Researcher: The target is 5-carboxymethyl-2-hydroxymuconate isomerase from Rhodobacterales, possibly a single domain of it: MPHADLKYSPDLSFDPQAMFTAIEQTILAHDSGSGDCKCRSYPAEASNHTHLLIEISMLTKPHRDEAFTRTLRDAIAAAVKHHLTQSCYISLAITYSDAMYLTDRHDVG

The starting binder is a nanobody, numbered sequentially along its chain: QVQLQESGGGLVQAGGSLRLSCAASGSVSSSAIITWYRQAPGKQREWVATMFSDGMIVYASSVEGRFTLSRDNAKNTVYLQMNSLKPEDTAVYYCNLLQDRKTYWGQGTQVTVSS

Modelled complex:
């Protein structure tokens, strides 16, 4: 149940669906037991500098230690950069959810 | 149902080149995701390169510009061309295949780079 939030300056242009696919595939390649990654993009209404901030949240699991996180962080950053055609600042954070995190499916039907 | 076998490792002098192969048996999709990892003695496994389902390739910064990942779908084989090898590249190299949310690992091939 990973989530990815892409917050970016409005002068930055990229294909969001290609970016989301790259992020999800990178997570799955490093952790095949991961659920689908829900990705969103948020163009800022106002900003300074040209930048992309990526915030990824994942469930806490014993194998998701510092080495795993460092490897995943670097792999996601590399994949994201291939989809950027403009010079920009890039920041990437991975955080892990604790026991208070709810993940559920709501079905209508 | 898919089995992977790495080959092409060996002993090489610093600055030399090797080409690793990862041959797959069984049904392999052209959109499968392929990842190379390596593990040196006493160290944690390190990501080397990934080929995504659309053919895009990304490399770890430690190998970018020196290693090239390629794929021959007709032969169900993936290649890792390693140029300008350094002693730090010494490791067992593992091929990983992800398709249909299942992963498959090879047994690894040893690469040793002497100075």
């Amino acid at each position: 149940m990973p989530h990815a939030d892409l917050k970016y300056s409005p002068d930055l242009s990229f294909d969001p669906q290609a970016m989301f696919t790259a992020i999800e595939q990178t997570i799955l390649a490093h952790d095949s037991g991961s659920g689908d990654c829900k990705c969103r993009s948020y163009p800022a209404e106002a900003s300074n500098h040209t930048h992309l901030l990526i915030e990824i949240s994942m469930l806490t699991k014993p194998h998701r230690d510092e080495a795993f996180t460092r490897t995943l962080r670097d792999a996601i950053a590399a994949a994201v950069k291939h989809h950027l055609t403009q010079s920009c600042y890039i920041s990437l954070a991975i955080t892990y959810s604790d026991a208070m995190y709810l993940t559920d499916r709501h079905d209508v039907g | 149902q898919v089995q992977l076998q790495e080959s092409g490792g060996g002993l090489v002098q610093a600055g030399g080149s090797l080409r690793l192969s990862c041959a797959a048996s069984g049904s392999v999709s052209s959109s499968a995701i392929i990842t190379w990892y390596r593990q040196a003695p006493g160290k944690q496994r390190e990501w080397v390169a990934t080929m995504f389902s659309d053919g895009m390739i990304v490399y770890a910064s430690s190998v970018e510009g020196r290693f090239t990942l390629s794929r021959d779908n007709a032969k169900n084989t993936v290649y890792l061309q390693m140029n300008s090898l350094k002693p730090e590249d010494t490791a067992v190299y593992y091929c990983n295949l992800l398709q249909d949310r299942k992963t498959y690992w090879g047994q690894g091939t040893q690469v040793t780079v002497s100075s």

Where does it sit?

Modeller: Against helical stretches spanning the target's Ala22 to His30 and Ala67 to His83, and a loop from Ser32 to Asp36. The structures and binding outcomes are all computed, not measured. Each mutant is compared with the parent, the best binder so far.

Researcher: In CDR3, Arg101 forms a salt bridge with the target's Asp36 and a hydrogen bond to the Ser34 backbone. Would arginine 101 to proline leave binding unaffected?

Modeller: No, predicted binding drops, and the mutant has no reliable pose. Proline can supply neither interaction and may also distort CDR3.

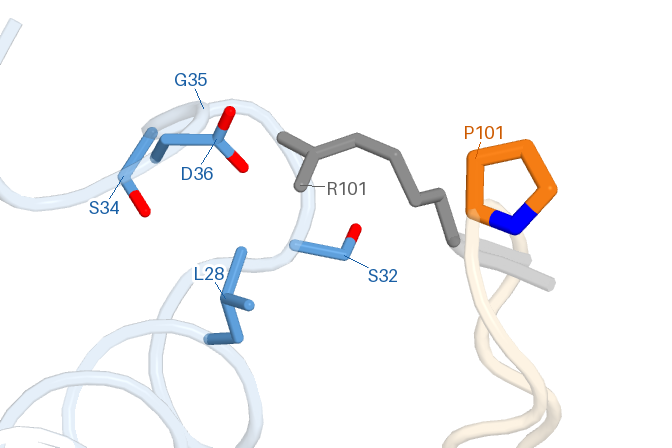
Arginine 101 to proline near the target's Ser34 and Asp36, with the old side chain gray, the new one orange and target residues blue. Each close-up shows one of several predicted models, with close polar atoms joined by dashes; the text counts only contacts that most of the models share.

Researcher: Phe52 in CDR2 rests against the target's Gln25, Thr26 and Ala79. What does phenylalanine 52 to aspartate do?

Modeller: It impairs modelled binding. Aspartate keeps no consistent contact, probably because a short, charged group cannot cover the surface that the ring does.

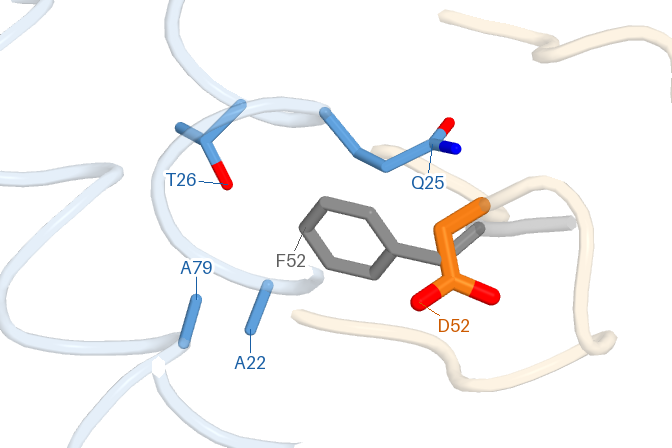
Phenylalanine 52 to aspartate, with the target's Gln25, Thr26 and Ala79.

Researcher: Val58, also in CDR2, lies against the target's Ala78, Ala79 and His82. Should I expect valine 58 to asparagine to boost binding?

Modeller: No, expect a steep decline, with no dependable pose. The alanines offer methyl groups, so an amide here would likely give up water without finding good hydrogen-bond partners.

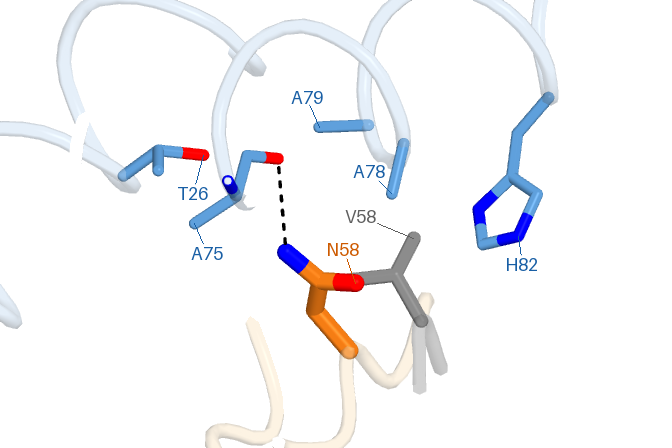
Valine 58 to asparagine, with the target's Ala78, Ala79 and His82.

Researcher: Back to the ring against the target's Gln25, Thr26 and Ala79. Is phenylalanine 52 to serine an upgrade?

Modeller: No, a predicted downgrade. Serine only grazes Gln25. The binder's Arg101 picks up the target's Leu28, while its Thr103 loses Ser32. Since serine is uncharged, the loss of nonpolar bulk seems the problem it shares with aspartate.

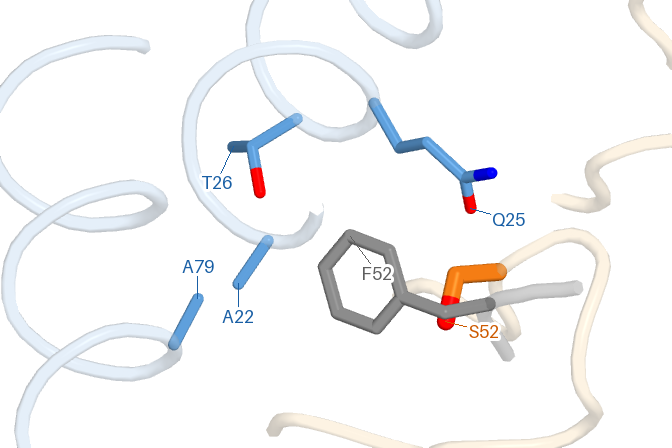
Phenylalanine 52 to serine, with the target's Gln25, Thr26 and Ala79.

Researcher: Would valine 58 to aspartate, at the contact with the target's Ala78, Ala79 and His82, leave binding unaffected?

Modeller: No, computed binding falls sharply, and the pose is again uncertain. Both polar replacements fare badly, which suggests that this patch needs a hydrophobic partner.

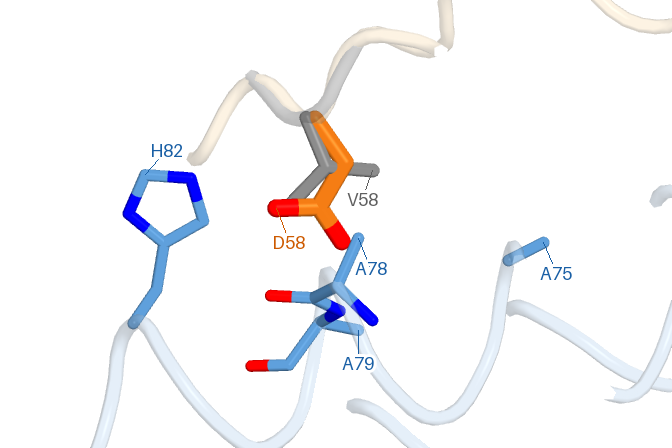
Valine 58 to aspartate, laid onto the parent's pose, with the target's Ala78, Ala79 and His82.

Researcher: Explain what arginine 101 to leucine does, given the arginine's links to the target's Ser34 and Asp36.

Modeller: It weakens predicted binding. Leucine meets the target's Leu28 instead. The binder's Trp47 also loses the target's His30, and its Ser53 loses a backbone hydrogen bond to Gln25. A hydrophobic contact apparently cannot repay the polar ones.

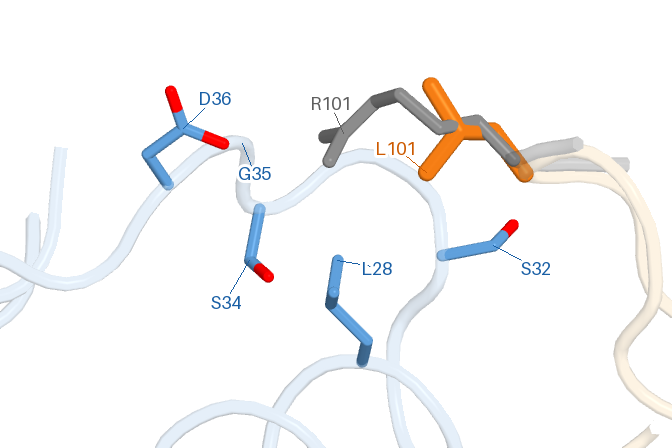
Arginine 101 to leucine, with the target's Leu28, Ser34 and Asp36.

Researcher: Ile33 in CDR1 touches the target's Gln25. Should I expect a boost from isoleucine 33 to leucine?

Modeller: No, expect little change. Leucine holds the same contact. The binder's Met56 gains the target's Ala79, while its Tyr37 and Gln44 lose packing against His30 and Ala67, respectively. The two isomers seem to serve equally well in this parent, which stays as it is.

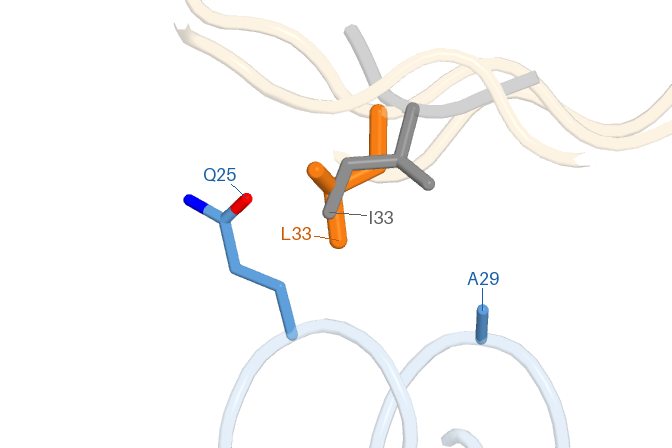
Isoleucine 33 to leucine, with the target's Gln25 and Ala29.

Researcher: Leu98 in CDR3 sits against the target's Leu28 and Ala29. Is leucine 98 to phenylalanine an upgrade?

Modeller: No, more of a sidegrade in the predictions. The ring keeps Leu28 and trades Ala29 for Ser32. The binder's Thr103 switches from packing against Ser32 to hydrogen bonding with it, and its Arg101 loses the bond to Ser34. Gains and losses plausibly cancel.

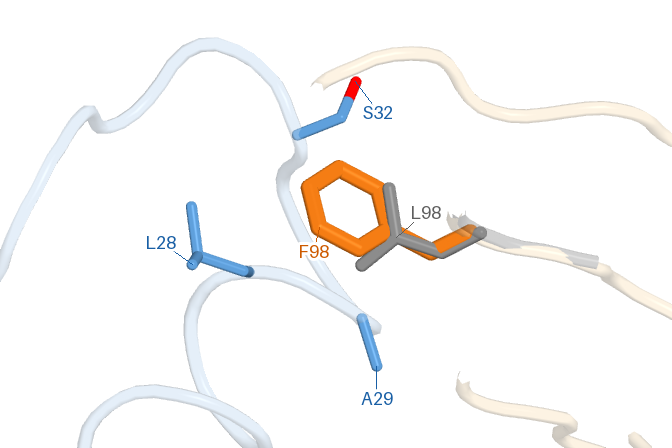
Leucine 98 to phenylalanine, with the target's Leu28, Ala29 and Ser32.

Researcher: Ile57 in CDR2 just brushes the target's His82. Is it true that isoleucine 57 to proline would leave binding unaffected?

Modeller: Yes, predicted binding is essentially unaffected. Proline is just as marginal to His82, so this side chain probably contributes little, despite lying next to the binder's Val58.

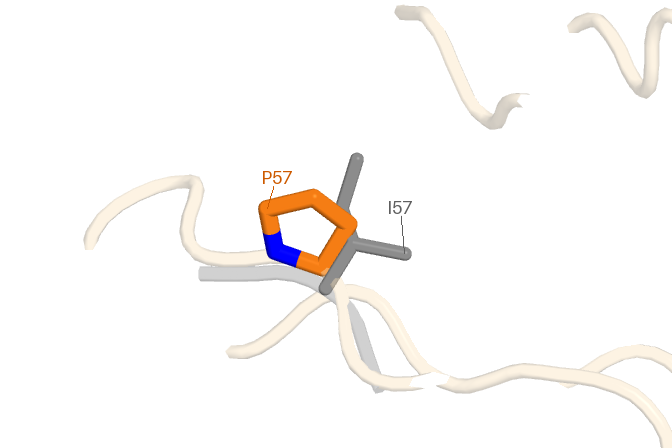
Isoleucine 57 to proline, with no target residue close enough to draw.

Researcher: Ser31 in CDR1 has no lasting contact with the target. What does serine 31 to asparagine do?

Modeller: It leaves modelled binding about the same. Asparagine finds no steady partner either, consistent with a position outside the interface.

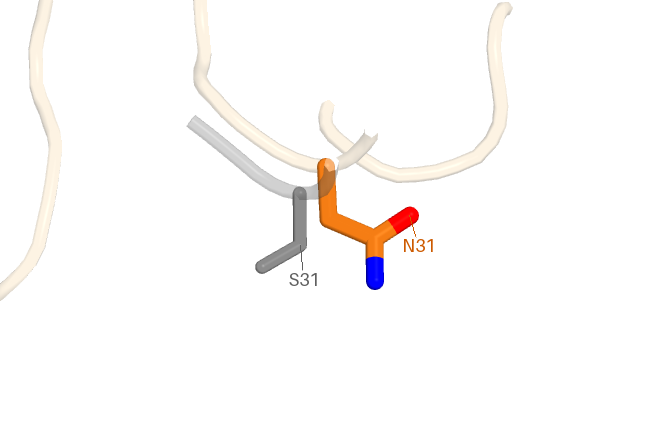
Serine 31 to asparagine, with no target residue near enough to show.

Researcher: Thr103 in CDR3 leans on the target's Ser32. Should I expect threonine 103 to glycine to boost binding?

Modeller: Yes, a boost is predicted, and this mutant becomes the parent. Glycine hardly reaches Ser32, but the binder's Leu98 now contacts it. Removing the side chain may let CDR3 settle closer to the target's loop.

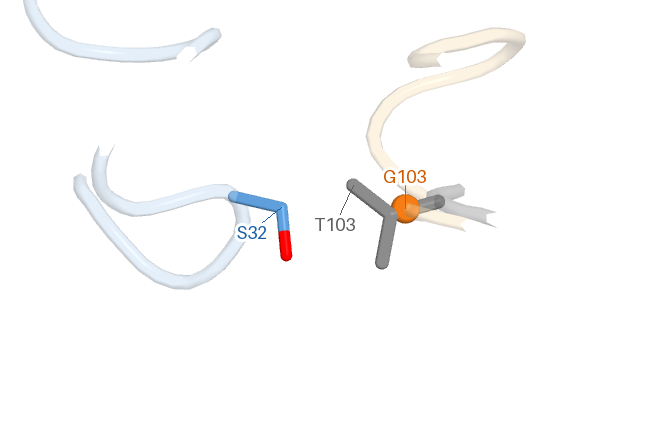
Threonine 103 to glycine, with the target's Ser32.

Researcher: In this parent, Phe52 covers the target's Ala22, Gln25 and Thr26. Is phenylalanine 52 to serine an upgrade here?

Modeller: No, a large predicted downgrade. Serine makes no stable contact, and the glycine in CDR3 evidently does not make the ring dispensable.

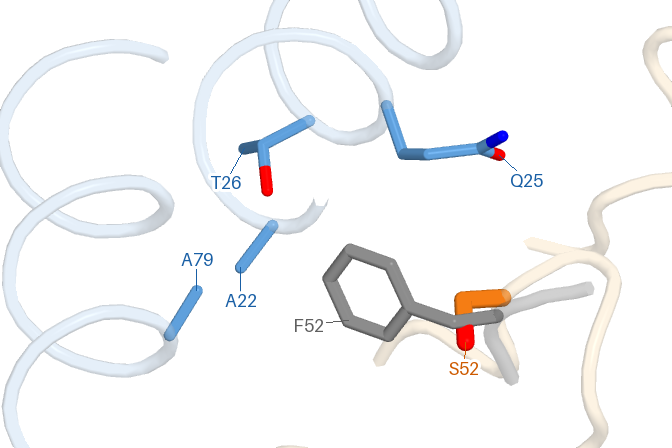
Phenylalanine 52 to serine, with the target's Ala22, Gln25 and Thr26.

Researcher: Tyr59 in CDR2 only skims the target's Ala78. Would tyrosine 59 to phenylalanine leave binding unaffected?

Modeller: Yes, computed binding hardly moves. Phenylalanine skims Ala78 too, so the hydroxyl appears to do little for the interface.

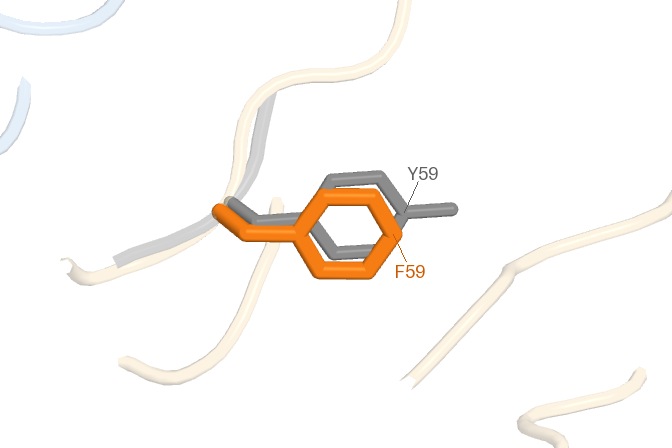
Tyrosine 59 to phenylalanine, with no target residue within drawing range.

Researcher: Lys102 in CDR3 has a faint contact with the target's Ser32. Explain what lysine 102 to glutamine does.

Modeller: It leaves predicted binding essentially unchanged. Glutamine keeps that faint contact, which suggests that positive charge on CDR3 matters little where it has no acidic partner.

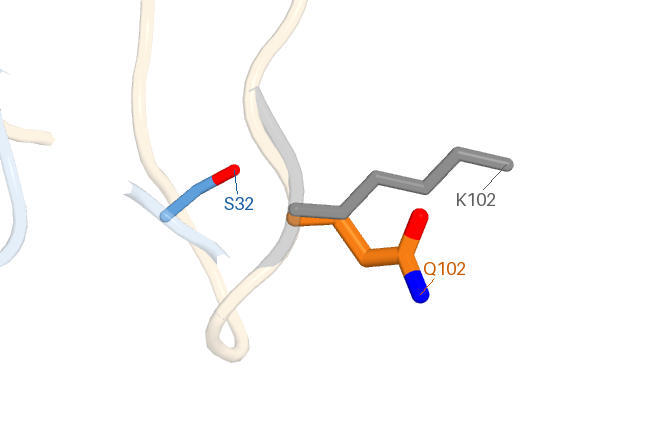
Lysine 102 to glutamine, with the target's Ser32.

Researcher: Arg101 still bonds to the target's Ser34 and Asp36. Should I expect a boost from arginine 101 to serine?

Modeller: No, expect a decline. Serine merely grazes the target's Ser32, and the binder's Tyr37 loses a hydrogen bond to His30. Proline, leucine and serine all lack arginine's reach and charge, the likely reason that each falls short.

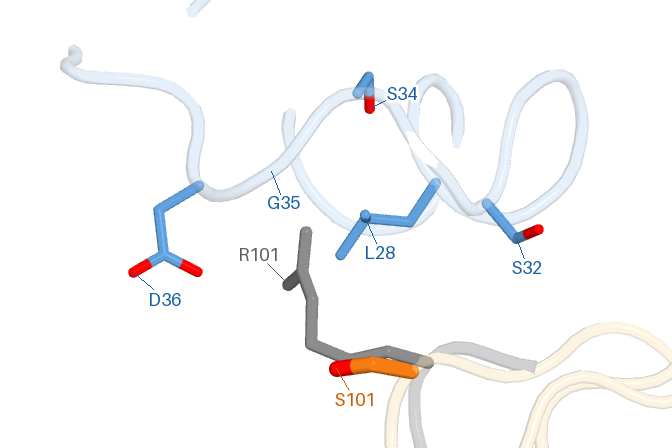
Arginine 101 to serine, with the target's Ser32, Ser34 and Asp36.

Researcher: Leu98 now contacts the target's Leu28 and Ser32. Is leucine 98 to valine an upgrade?

Modeller: Yes, a predicted upgrade, so valine joins Gly103 in the parent. It keeps both contacts, while the binder's Ile33 gains the target's Ala29 and the Gly103 backbone hydrogen bonds to Ser32. The shorter side chain may let these neighbours approach more closely.

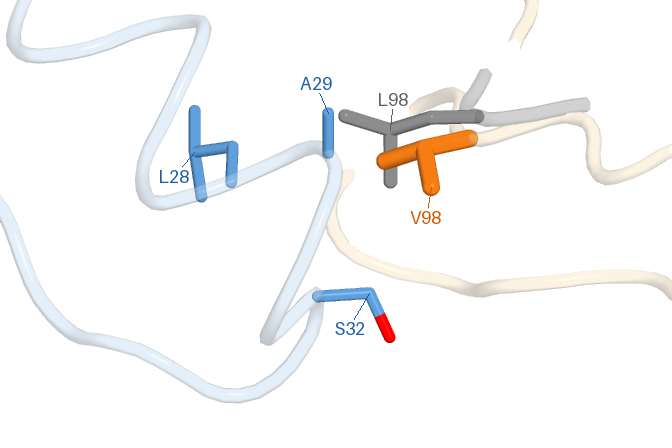
Leucine 98 to valine, with the target's Leu28, Ala29 and Ser32.

Researcher: Thr35 in CDR1 makes slight contact with the target's Ala29. Would threonine 35 to tyrosine leave binding unaffected?

Modeller: No, modelled binding drops steeply, and no trustworthy pose emerges. There may be no room for a ring between the binder and this helix. A lightly contacting position can still be a tight space.

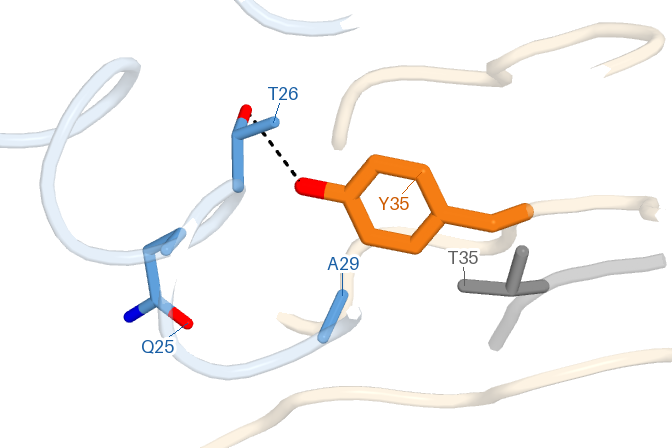
Threonine 35 to tyrosine, with the target's Gln25, Thr26 and Ala29.

Researcher: Gly103 has that backbone hydrogen bond to the target's Ser32. What does glycine 103 to tyrosine do?

Modeller: It impairs predicted binding. Tyrosine lies against the target's Leu28 and Ser32 and hydrogen bonds to the Leu28 backbone. But glycine's bond is gone, the binder's Ile33 loses Ala29, and its Val98 loses Ser32. Bulk here probably props the surfaces apart, which fits glycine's advantage over threonine.

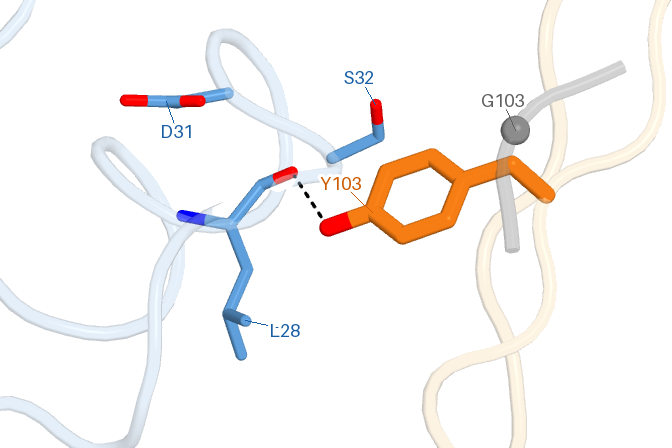
Glycine 103 to tyrosine, with the target's Leu28 and Ser32.

Researcher: Ile33 now touches the target's Gln25 and Ala29. Should I expect isoleucine 33 to leucine to boost binding in this parent?

Modeller: Yes, a boost is predicted, and the substitution is kept. Leucine holds both contacts and adds the target's Leu28, although the binder's Tyr37 loses its bond to the Ala29 backbone and its Met56 loses His83. This substitution was neutral earlier, so Val98, Gly103 or both presumably create a fit that leucine can use.

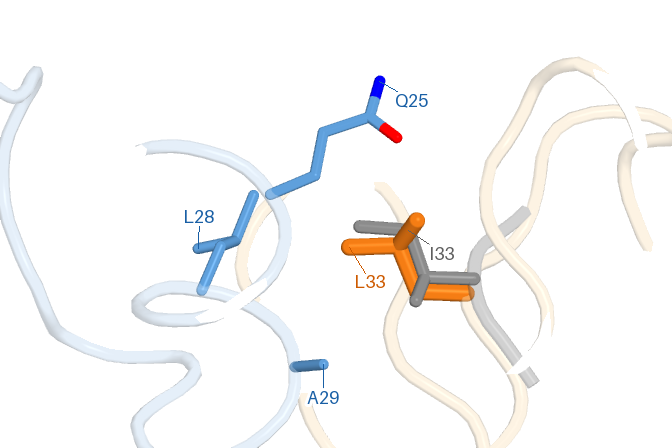
Isoleucine 33 to leucine, with the target's Gln25, Leu28 and Ala29.

Researcher: Which design is best overall?

Modeller: The one combining threonine 103 to glycine, leucine 98 to valine and isoleucine 33 to leucine. Its predicted binding is far better than the starting design's, and its interface is modelled with confidence.

Its sequence is: QVQLQESGGGLVQAGGSLRLSCAASGSVSSSALITWYRQAPGKQREWVATMFSDGMIVYASSVEGRFTLSRDNAKNTVYLQMNSLKPEDTAVYYCNLVQDRKGYWGQGTQVTVSS

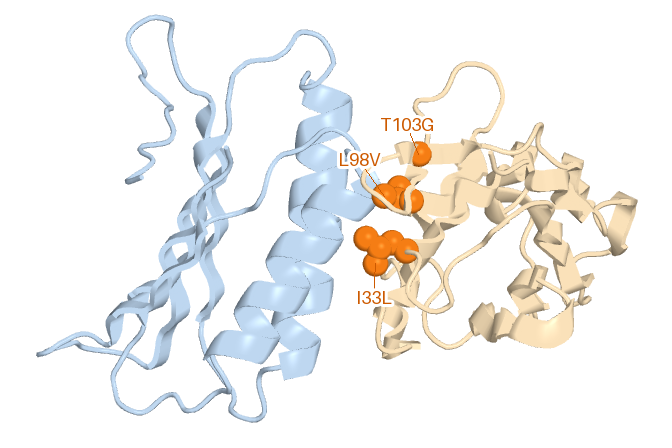
The final complex, with the target pale blue, the binder pale orange and the side chains that differ from the start as orange spheres.

Researcher: So what does this target want from a binder?

Modeller: The predictions favor nonpolar cover for its helices: the binder's Phe52 over the target's Ala22, Gln25 and Thr26, and its Val58 against Ala78, Ala79 and His82. At the target's loop they favor a long, positive side chain, with Arg101 reaching Ser34 and Asp36. Around the target's Leu28, Ala29 and Ser32 they favor a close fit, supplied by the binder's Leu33, Val98 and Gly103 together.

The binder's Tyr37 and Trp47 also meet the target's His30, its Ser53 bonds to Gln25, its Gln44 touches Ala67 and its Met56 touches His82, though none is tested by substitution. Binder positions 31, 57, 59 and 102 tolerate the changes tried. The predictions argue against small polar or acidic residues at 52 and 58, against giving up the arginine at 101, and against bulky rings at 35 and 103.